# Substitutions in a minibinder against a Dictyoglomus DUF4387 protein

How does a small helical protein bind a surface where nonpolar side chains sit right beside charged ones? That was the problem at this site on a DUF4387 domain-containing protein from Dictyoglomus. Its mostly β-strand face mixes isoleucine, valine and phenylalanine with lysine, arginine and aspartate, and covering the first group risks stripping water from the second.

Target sequence: MRHKLIDLAKVIRTKNSGPFILTIDIIFKDSYVYKRLKEIDYFSKVWWAQVYGINLDDVISVIYFDPVSAVKANIKRRVPSGSPGDTDVYGAQQHAPLLEVEIDV

Starting 73-residue minibinder: SREYEELKRWLRENGADEIFEAMEKIVEIFFGNDDPEKIDFEELDRMISRVRKFFGGDEELIRRALTAVAEQI

In silico complex, binder last:
């Protein structure tokens, strides 16, 4: 059954980690759903690269944290120099690429 | 959040401030760190073990409690 990620997550939070790194944290509502997604590595580096429209090498790390049913990604962001051609699709809401994501669980 | 405030008050009233502090530390270490290579997983494991002992190994209760703390930061 397909669900929106935003309906499966209790928390989706982003922050800047230094000048060039975006950190994304997702805490799941249901630990069983989290464990199933972790088992298949659903939030792989490739998945993050596709969702954010970045090179695979720009996905620094993906970390699962079972006690809170959470997944963390750290990705490199190109620093906007004012160029509209950069991957500046994140705007003011850095989790915006996640808003349309659907997951079949 | 309401769950966070209730948890905080309950632990304080029961003299378990160190358990609440341990939960805050777990959240800070994992969610507050700027660099994943700097996450001290050994310290995380120690803090989680202390919390687990207090809650009698109730994994779901621990998850709900840690989530409430994590929502606050």
């Amino acid at each position: 059954m397909r669900h929106k990620l935003i309906d499966l997550a209790k928390v989706i939070r982003t922050k800047n980690s230094g000048p060039f790194i975006l950190t994304i944290d997702i805490i799941f509502k249901d630990s069983y759903v989290y464990k199933r997604l972790k088992e298949i590595d659903y939030f792989s580096k490739v998945w993050w690269a596709q969702v954010y429209g970045i090179n695979l090498d720009d996905v620094i790390s993906v970390i699962y944290f079972d006690p809170v049913s959470a997944v963390k990604a750290n990705i490199k962001r190109r620093v906007p120099s004012g160029s509209p051609g950069d991957t500046d699709v994140y705007g003011a809401q850095q989790h915006a690429p996640l808003l349309e994501v659907e997951i079949d669980v | 959040s309401r769950e966070y405030e209730e948890l905080k008050r309950w632990l304080r009233e029961n003299g378990a401030d160190e358990i609440f502090e341990a939960m805050e530390k777990i959240v800070e270490i994992f969610f507050g760190n700027d660099d994943p290579e700097k996450i001290d997983f050994e310290e995380l494991d120690r803090m989680i073990s202390r919390v687990r002992k207090f809650f009698g190994g109730d994994e779901e209760l621990i998850r709900r409690a840690l989530t409430a703390v994590a929502e606050q930061i």

All structures and binding outcomes here were computational predictions, and none was measured. Each mutant was built from and compared with the working design, meaning the best sequence up to that point. Target residues are labelled as such, and all others belong to the binder.

## L66V

L66V, in helix 4, was predicted to diminish binding, so leucine stayed. Both side chains rested against target V68. Valine is shorter and less comfortable in a helix, which may have mattered, but the contacts alone did not explain the loss.

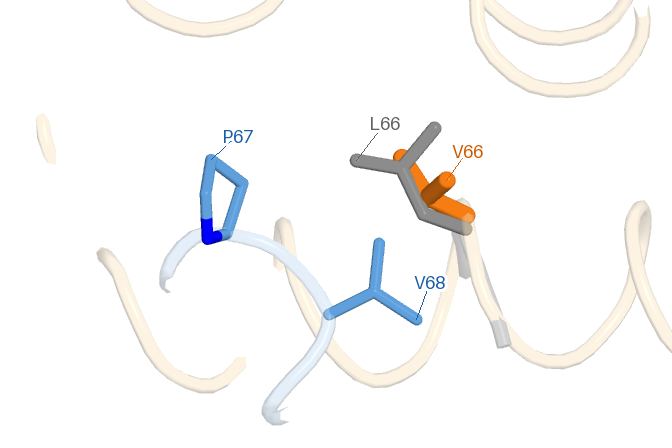
L66V is shown near target P67 and V68, with the old side chain gray, the new one orange and target residues blue. Only one of the repeated predictions is pictured each time, with dashes for its possible hydrogen bonds; a bond that most other predictions lack is treated as absent in the text.

## I62V, R63A and I73V

Predicted affinity fell sharply with I62V, R63A and I73V together, and the mutant was dropped. In helix 4, R63 had hydrogen-bonded to the backbone of target K29 and lain against target S31 and V68. Its neighbor I62 had no consistent target contact, and the terminal I73 only grazed target R13. The mutant could not be placed reliably on the target. Losing the arginine was a plausible cause, though this mutant did not isolate it.

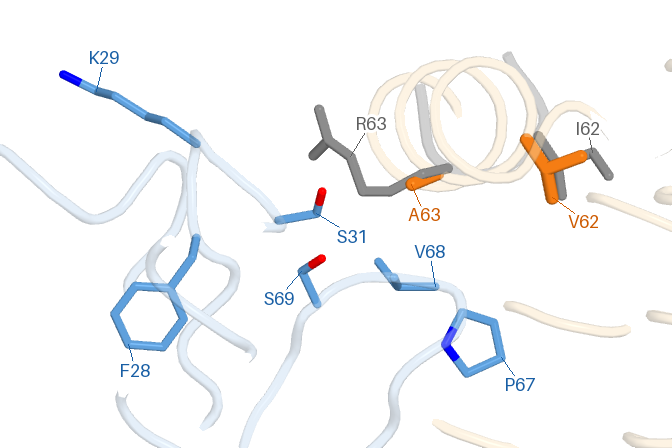
R63A and I62V are shown with target residues including K29, S31 and V68.

## P36E

The loop substitution P36E was computed to be strongly unfavorable and was discarded. Proline had touched target N74, whereas glutamate met target I63, and new backbone hydrogen bonds linked F31 and N33 to target K72. Proline restricts backbone motion, so removing it may have let the loop settle into a less suitable shape despite the added bonds.

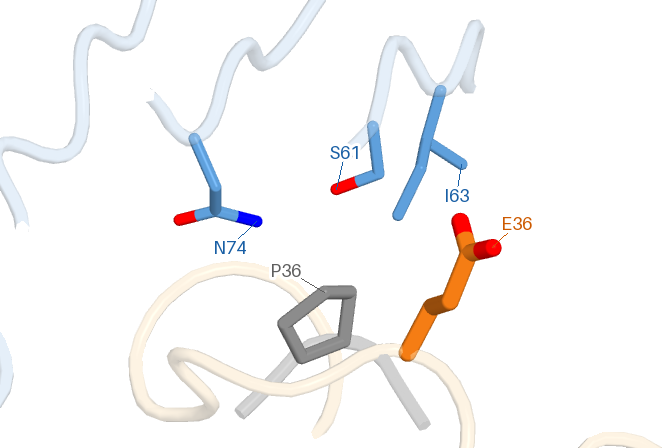
P36E is shown beside target S61, I63 and N74.

## F31M

The F31M mutant was expected to be a much weaker binder and was set aside. F31, in helix 2, had nestled among target D25, I27, V68 and A70, with a backbone hydrogen bond to target K15. Methionine gave no dependable model of the complex. It is nonpolar but flexible, which suggested that this patch needed the broad, rigid shape of a ring as well as hydrophobicity.

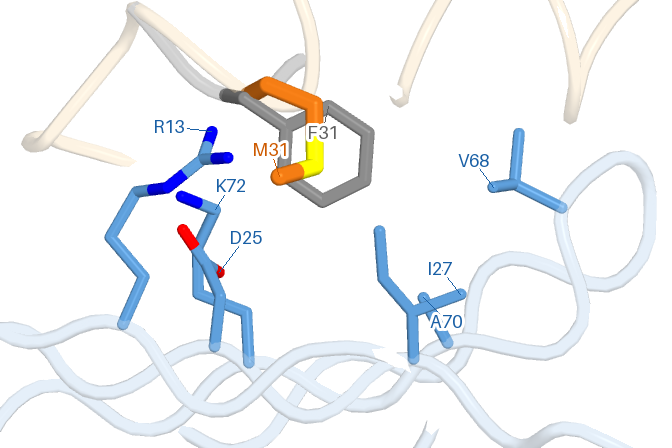
F31M is shown among target residues including D25, I27, V68 and A70.

## F30E

F30E, also in helix 2, was predicted to be highly deleterious, and phenylalanine was retained. The ring had contacted target I63, F65 and K72, and a backbone hydrogen bond joined the residue to that lysine. With glutamate, the binding arrangement became uncertain. A nearby lysine can make an acid look attractive, but here it probably meant giving up nonpolar packing and putting a charge against hydrophobic side chains.

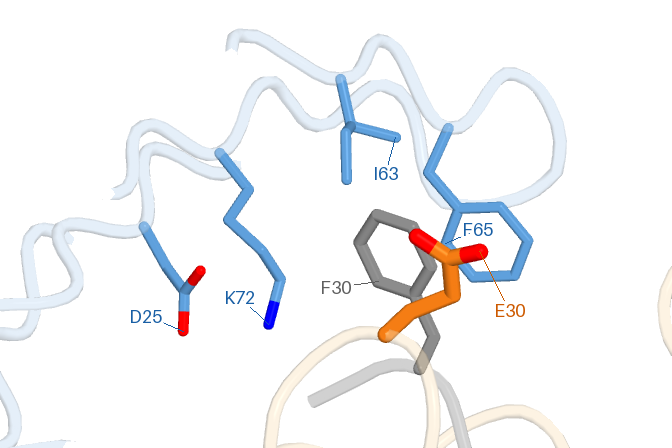
F30E is shown with target D25, I63, F65 and K72.

## F31Q

With F31Q, predicted affinity dropped steeply, leaving the working design unchanged. No trustworthy complex emerged from which to read new contacts. Glutamine's polar amide is costly to remove from water, and it was presumably a poor replacement for the ring against target I27, V68 and A70.

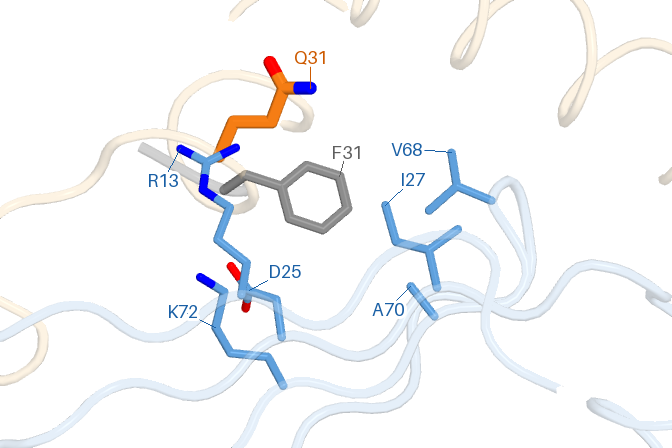
F31Q is shown near target residues including D25, I27, V68 and A70.

## P36E, M47N and R63A

Combining P36E, M47N and R63A was computed to be very unfavorable, and none was kept. P36 had met target N74 and R63 had reached target K29, S31 and V68, while M47 in helix 3 made no lasting contact. The mutant's placement was unresolved. P36E had already caused a large predicted loss alone, so this result said little about its companions.

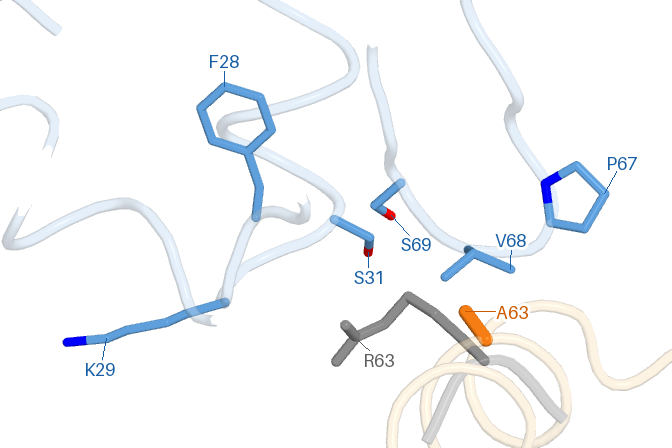
The R63A substitution of this mutant is shown with target residues including K29, S31 and V68.

## L44G, R63K and L66Y

The mutant carrying L44G, R63K and L66Y was expected to bind far more weakly and was rejected. Its position on the target was too uncertain to interpret. Glycine removed the side chain that had met target F65 and may have loosened helix 3. Lysine kept arginine's charge but perhaps not its reach to target K29, and tyrosine added bulk where leucine had met target V68. Any of these could have contributed.

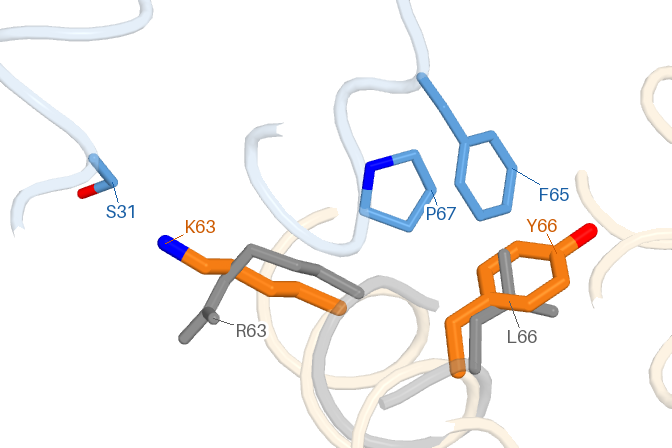
R63K and L66Y are shown with target S31, F65 and P67, with the old binder overlaid on the new pose.

## I48L

I48L, in helix 3, was predicted to boost binding and entered the working design. Leucine touched target F65 and P67, just as isoleucine had. The differences appeared in the preceding loop, where P36 gained contact with target S17 and a backbone hydrogen bond to target N74, and E37 reached target I60. Moving the side chain's branch point may have let the binder seat better while keeping the position nonpolar.

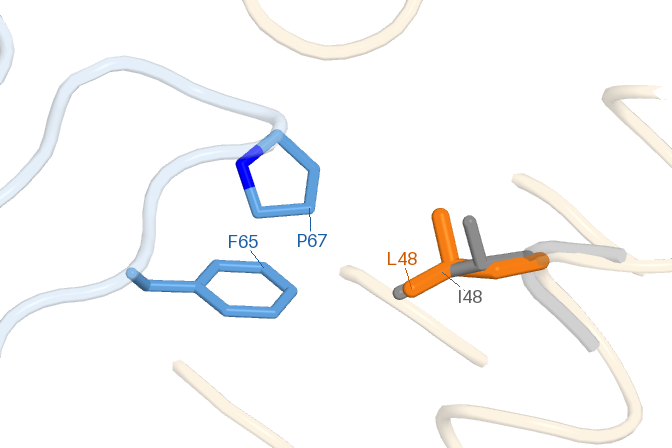
I48L is shown next to target F65 and P67.

## I26L, R63I and E71N

Together, I26L, R63I and E71N were predicted to be severely deleterious and were not carried forward. I26 in helix 2 had leaned on target F65. R63 had bonded to the backbone of target K29, and E71 in helix 4 had touched target K10 and V11, forming a salt bridge with the lysine. No reliable complex was obtained. Isoleucine cannot donate a side-chain hydrogen bond and asparagine has no charge, so lost polar interactions were a reasonable, if unproven, explanation.

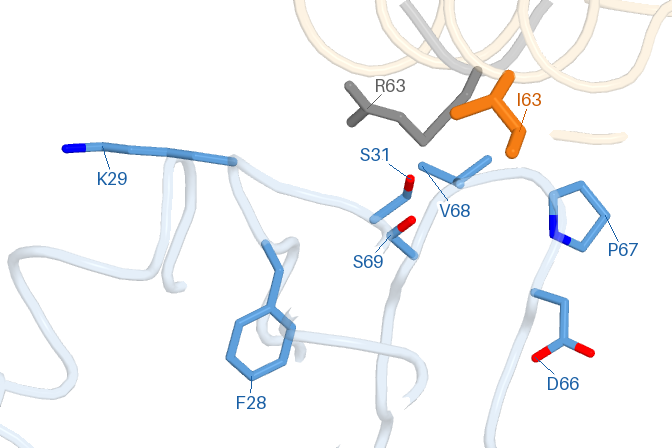
R63I is shown with target residues including K29, S31, P67 and V68.

## R63A

R63A alone made predicted affinity fall a long way, so arginine remained. It had hydrogen-bonded to the backbone of target K29 while lying along target S31, P67 and V68. Alanine merely brushed target P67. This isolated the position's importance and suggested that R63A had contributed to both earlier losses involving it. Arginine probably suited the spot because its long stem provided packing while its tip reached a backbone acceptor.

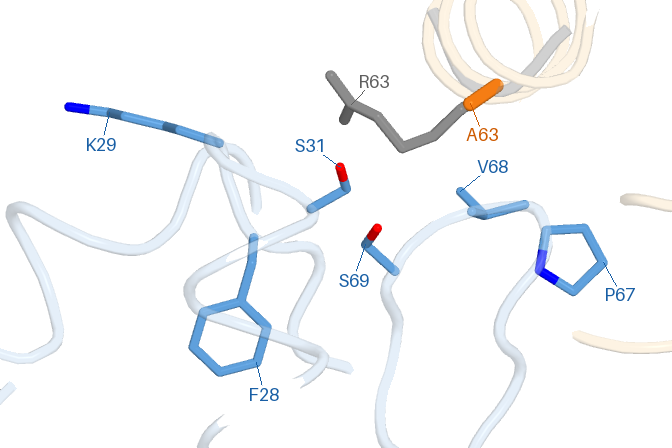
R63A is shown beside target residues including K29, S31, P67 and V68.

## L44I

L44I, in helix 3, was computed to be favorable and joined I48L in the working design. Either side chain contacted target F65, but the surrounding packing shifted. F41 gained contact with target F65 as L48 lost it, and L66 picked up target P67. The benefit may have come from a better collective fit around these nonpolar target residues.

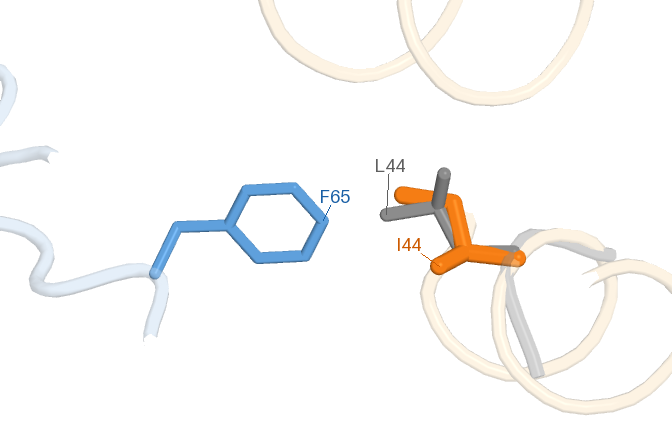
L44I is shown against target F65.

## M23L, L61K and A68I

M23L, L61K and A68I gave a mutant expected to be a stronger binder, and all three were carried forward. Neither position 23 in helix 2 nor positions 61 and 68 in helix 4 consistently touched the target, before or after. Elsewhere, D34 gained a salt bridge with target K15 and contact with target S17, and E60 formed a hydrogen bond to target S31. Meanwhile N33 lost contact with target K15, as did P36 with target S17. The effect was presumably indirect, perhaps through the binder's own helix packing, and no single substitution could be credited.

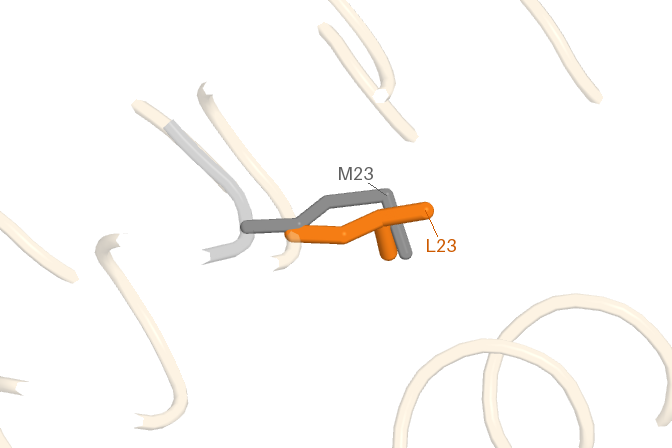
M23L is shown with no target residue near enough to draw.

## F30L

F30L was predicted to diminish binding greatly and was not adopted. Leucine kept the contact with target F65 and the backbone hydrogen bond to target K72, but lost the ring's packing against target I63 and K72. Other interactions also disappeared: I26 with target F65, D34 with target S17, and E60 with target S31. Since both glutamate and leucine fared badly, the position appeared to need a large, flat nonpolar group.

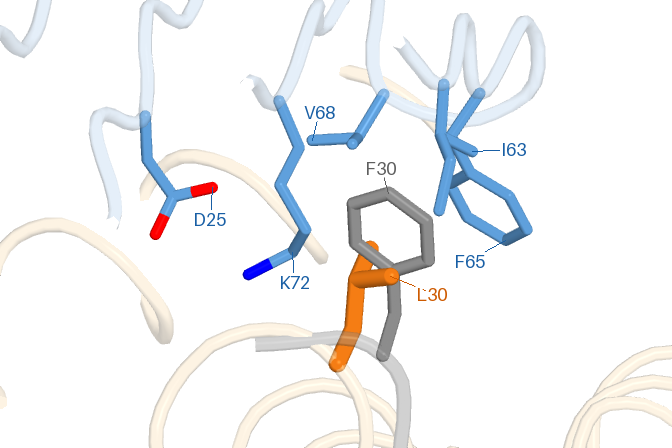
F30L is shown among target D25, I63, F65, V68 and K72.

## I62V

On its own, I62V was predicted to be neutral, and the working design kept isoleucine. Neither residue engaged the target consistently, and the binder apparently tolerated losing a methyl group there. That made I62V an unlikely cause of the earlier triple mutant's loss, although the surrounding sequence had since changed.

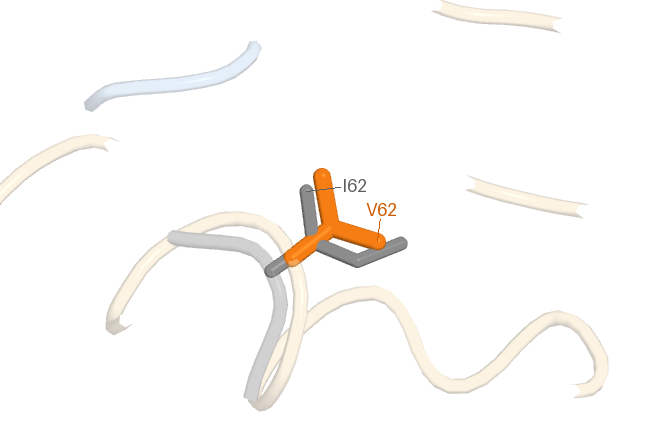
I62V is shown without target residues, as none lay close enough.

## F31D

Predicted affinity fell heavily with F31D, so the ring stayed. Aspartate kept the backbone hydrogen bond to target K15, added one to target K72 and formed a salt bridge with target K15. However, it gave up the packing against target I27, V68 and A70 and brought a negative charge close to target D25. D34 also traded its interactions with target K15 and S17 for target S61 and N74, and F30 shifted from target I63 to target A70. The new polar bonds apparently could not offset the missing ring, and charge repulsion may have added to the cost.

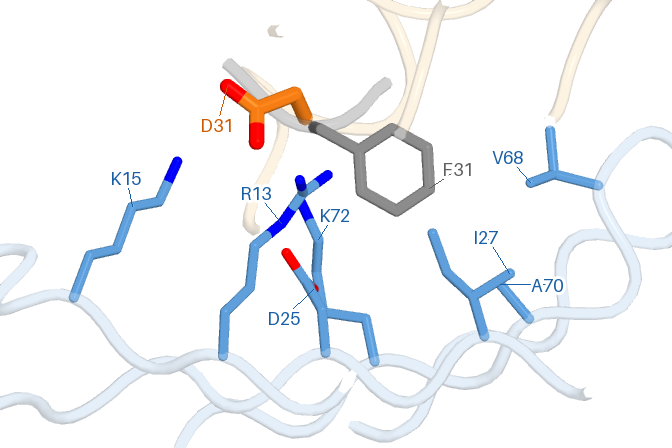
F31D is shown with target residues including K15, D25, I27 and K72.

## F31N

F31N was computed to be markedly unfavorable and was left out. The model gave no credible placement for this mutant. Asparagine resembles aspartate without the charge, so repulsion from target D25 could not explain every loss here. What methionine, glutamine, aspartate and asparagine all lacked was the aromatic ring that had covered target I27, V68 and A70.

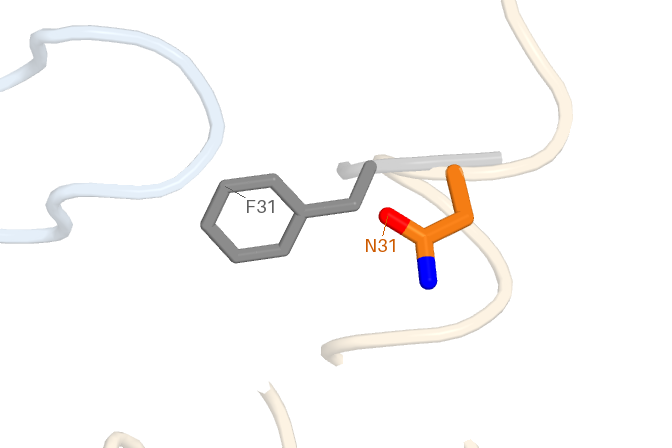
F31N is shown with the old binder superimposed on the new pose and no target residue close enough to draw.

## I39K

The loop substitution I39K left predicted affinity about the same and was not retained. Isoleucine had only skimmed target I63 and K72, and lysine found no regular partner, although P36 gained contact with target K72. The position seemed peripheral enough to accept a charge.

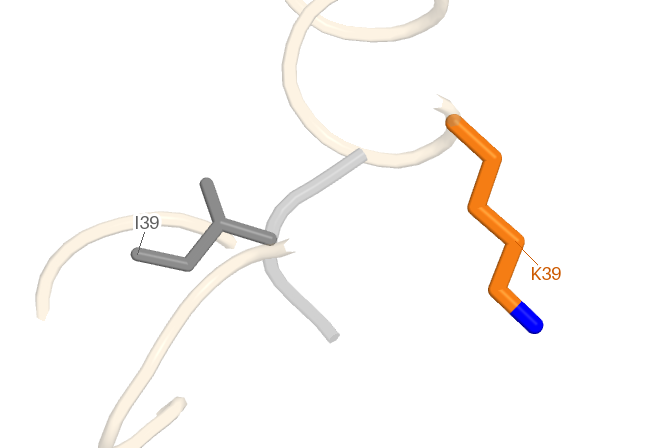
I39K is shown with the old binder laid over the new pose and no target residue within drawing range.

## The design with M23L, L44I, I48L, L61K and A68I

The best design overall carried these five substitutions and was expected to be a much stronger binder than the start. Its interface was modelled with confidence.

Final sequence: SREYEELKRWLRENGADEIFEALEKIVEIFFGNDDPEKIDFEEIDRMLSRVRKFFGGDEEKIRRALTIVAEQI

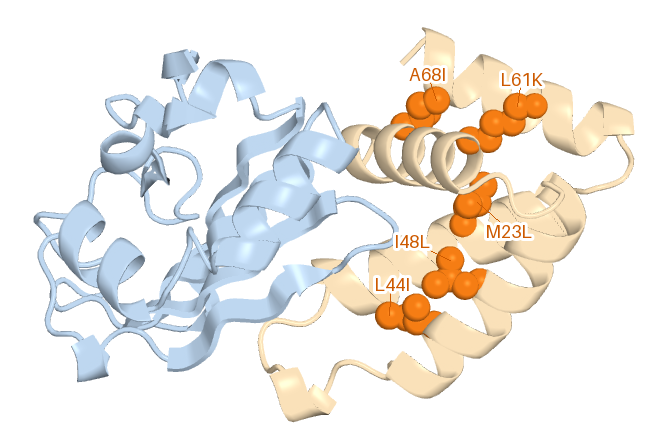
The whole final complex is shown with the target pale blue, the binder pale orange and side chains that differ from the start as orange spheres.

## What the predictions favored against this target

The predictions favored phenylalanines at binder positions 30 and 31, the first against target I63, F65 and K72 and the second against target D25, I27, V68 and A70. They also favored arginine at 63, reaching the backbone of target K29, and proline over glutamate at loop position 36.

Around these, the preferred design covered target F65, P67 and V68 with the nonpolar I26, F41, I44, L48 and L66. Shape mattered, with isoleucine preferred to leucine at 44, the reverse at 48, and leucine preferred to valine at 66. Acidic D34, E60 and E71 paired with target K15, S31 and K10 respectively, though none was tested alone. L23, K61 and I68 were favored as a group despite lying away from the contacts.

The predictions argued against replacing either ring, even with the nonpolar alternatives tried, against cutting R63 back to alanine, and against trading nonpolar packing for a charge just because a target lysine lay nearby.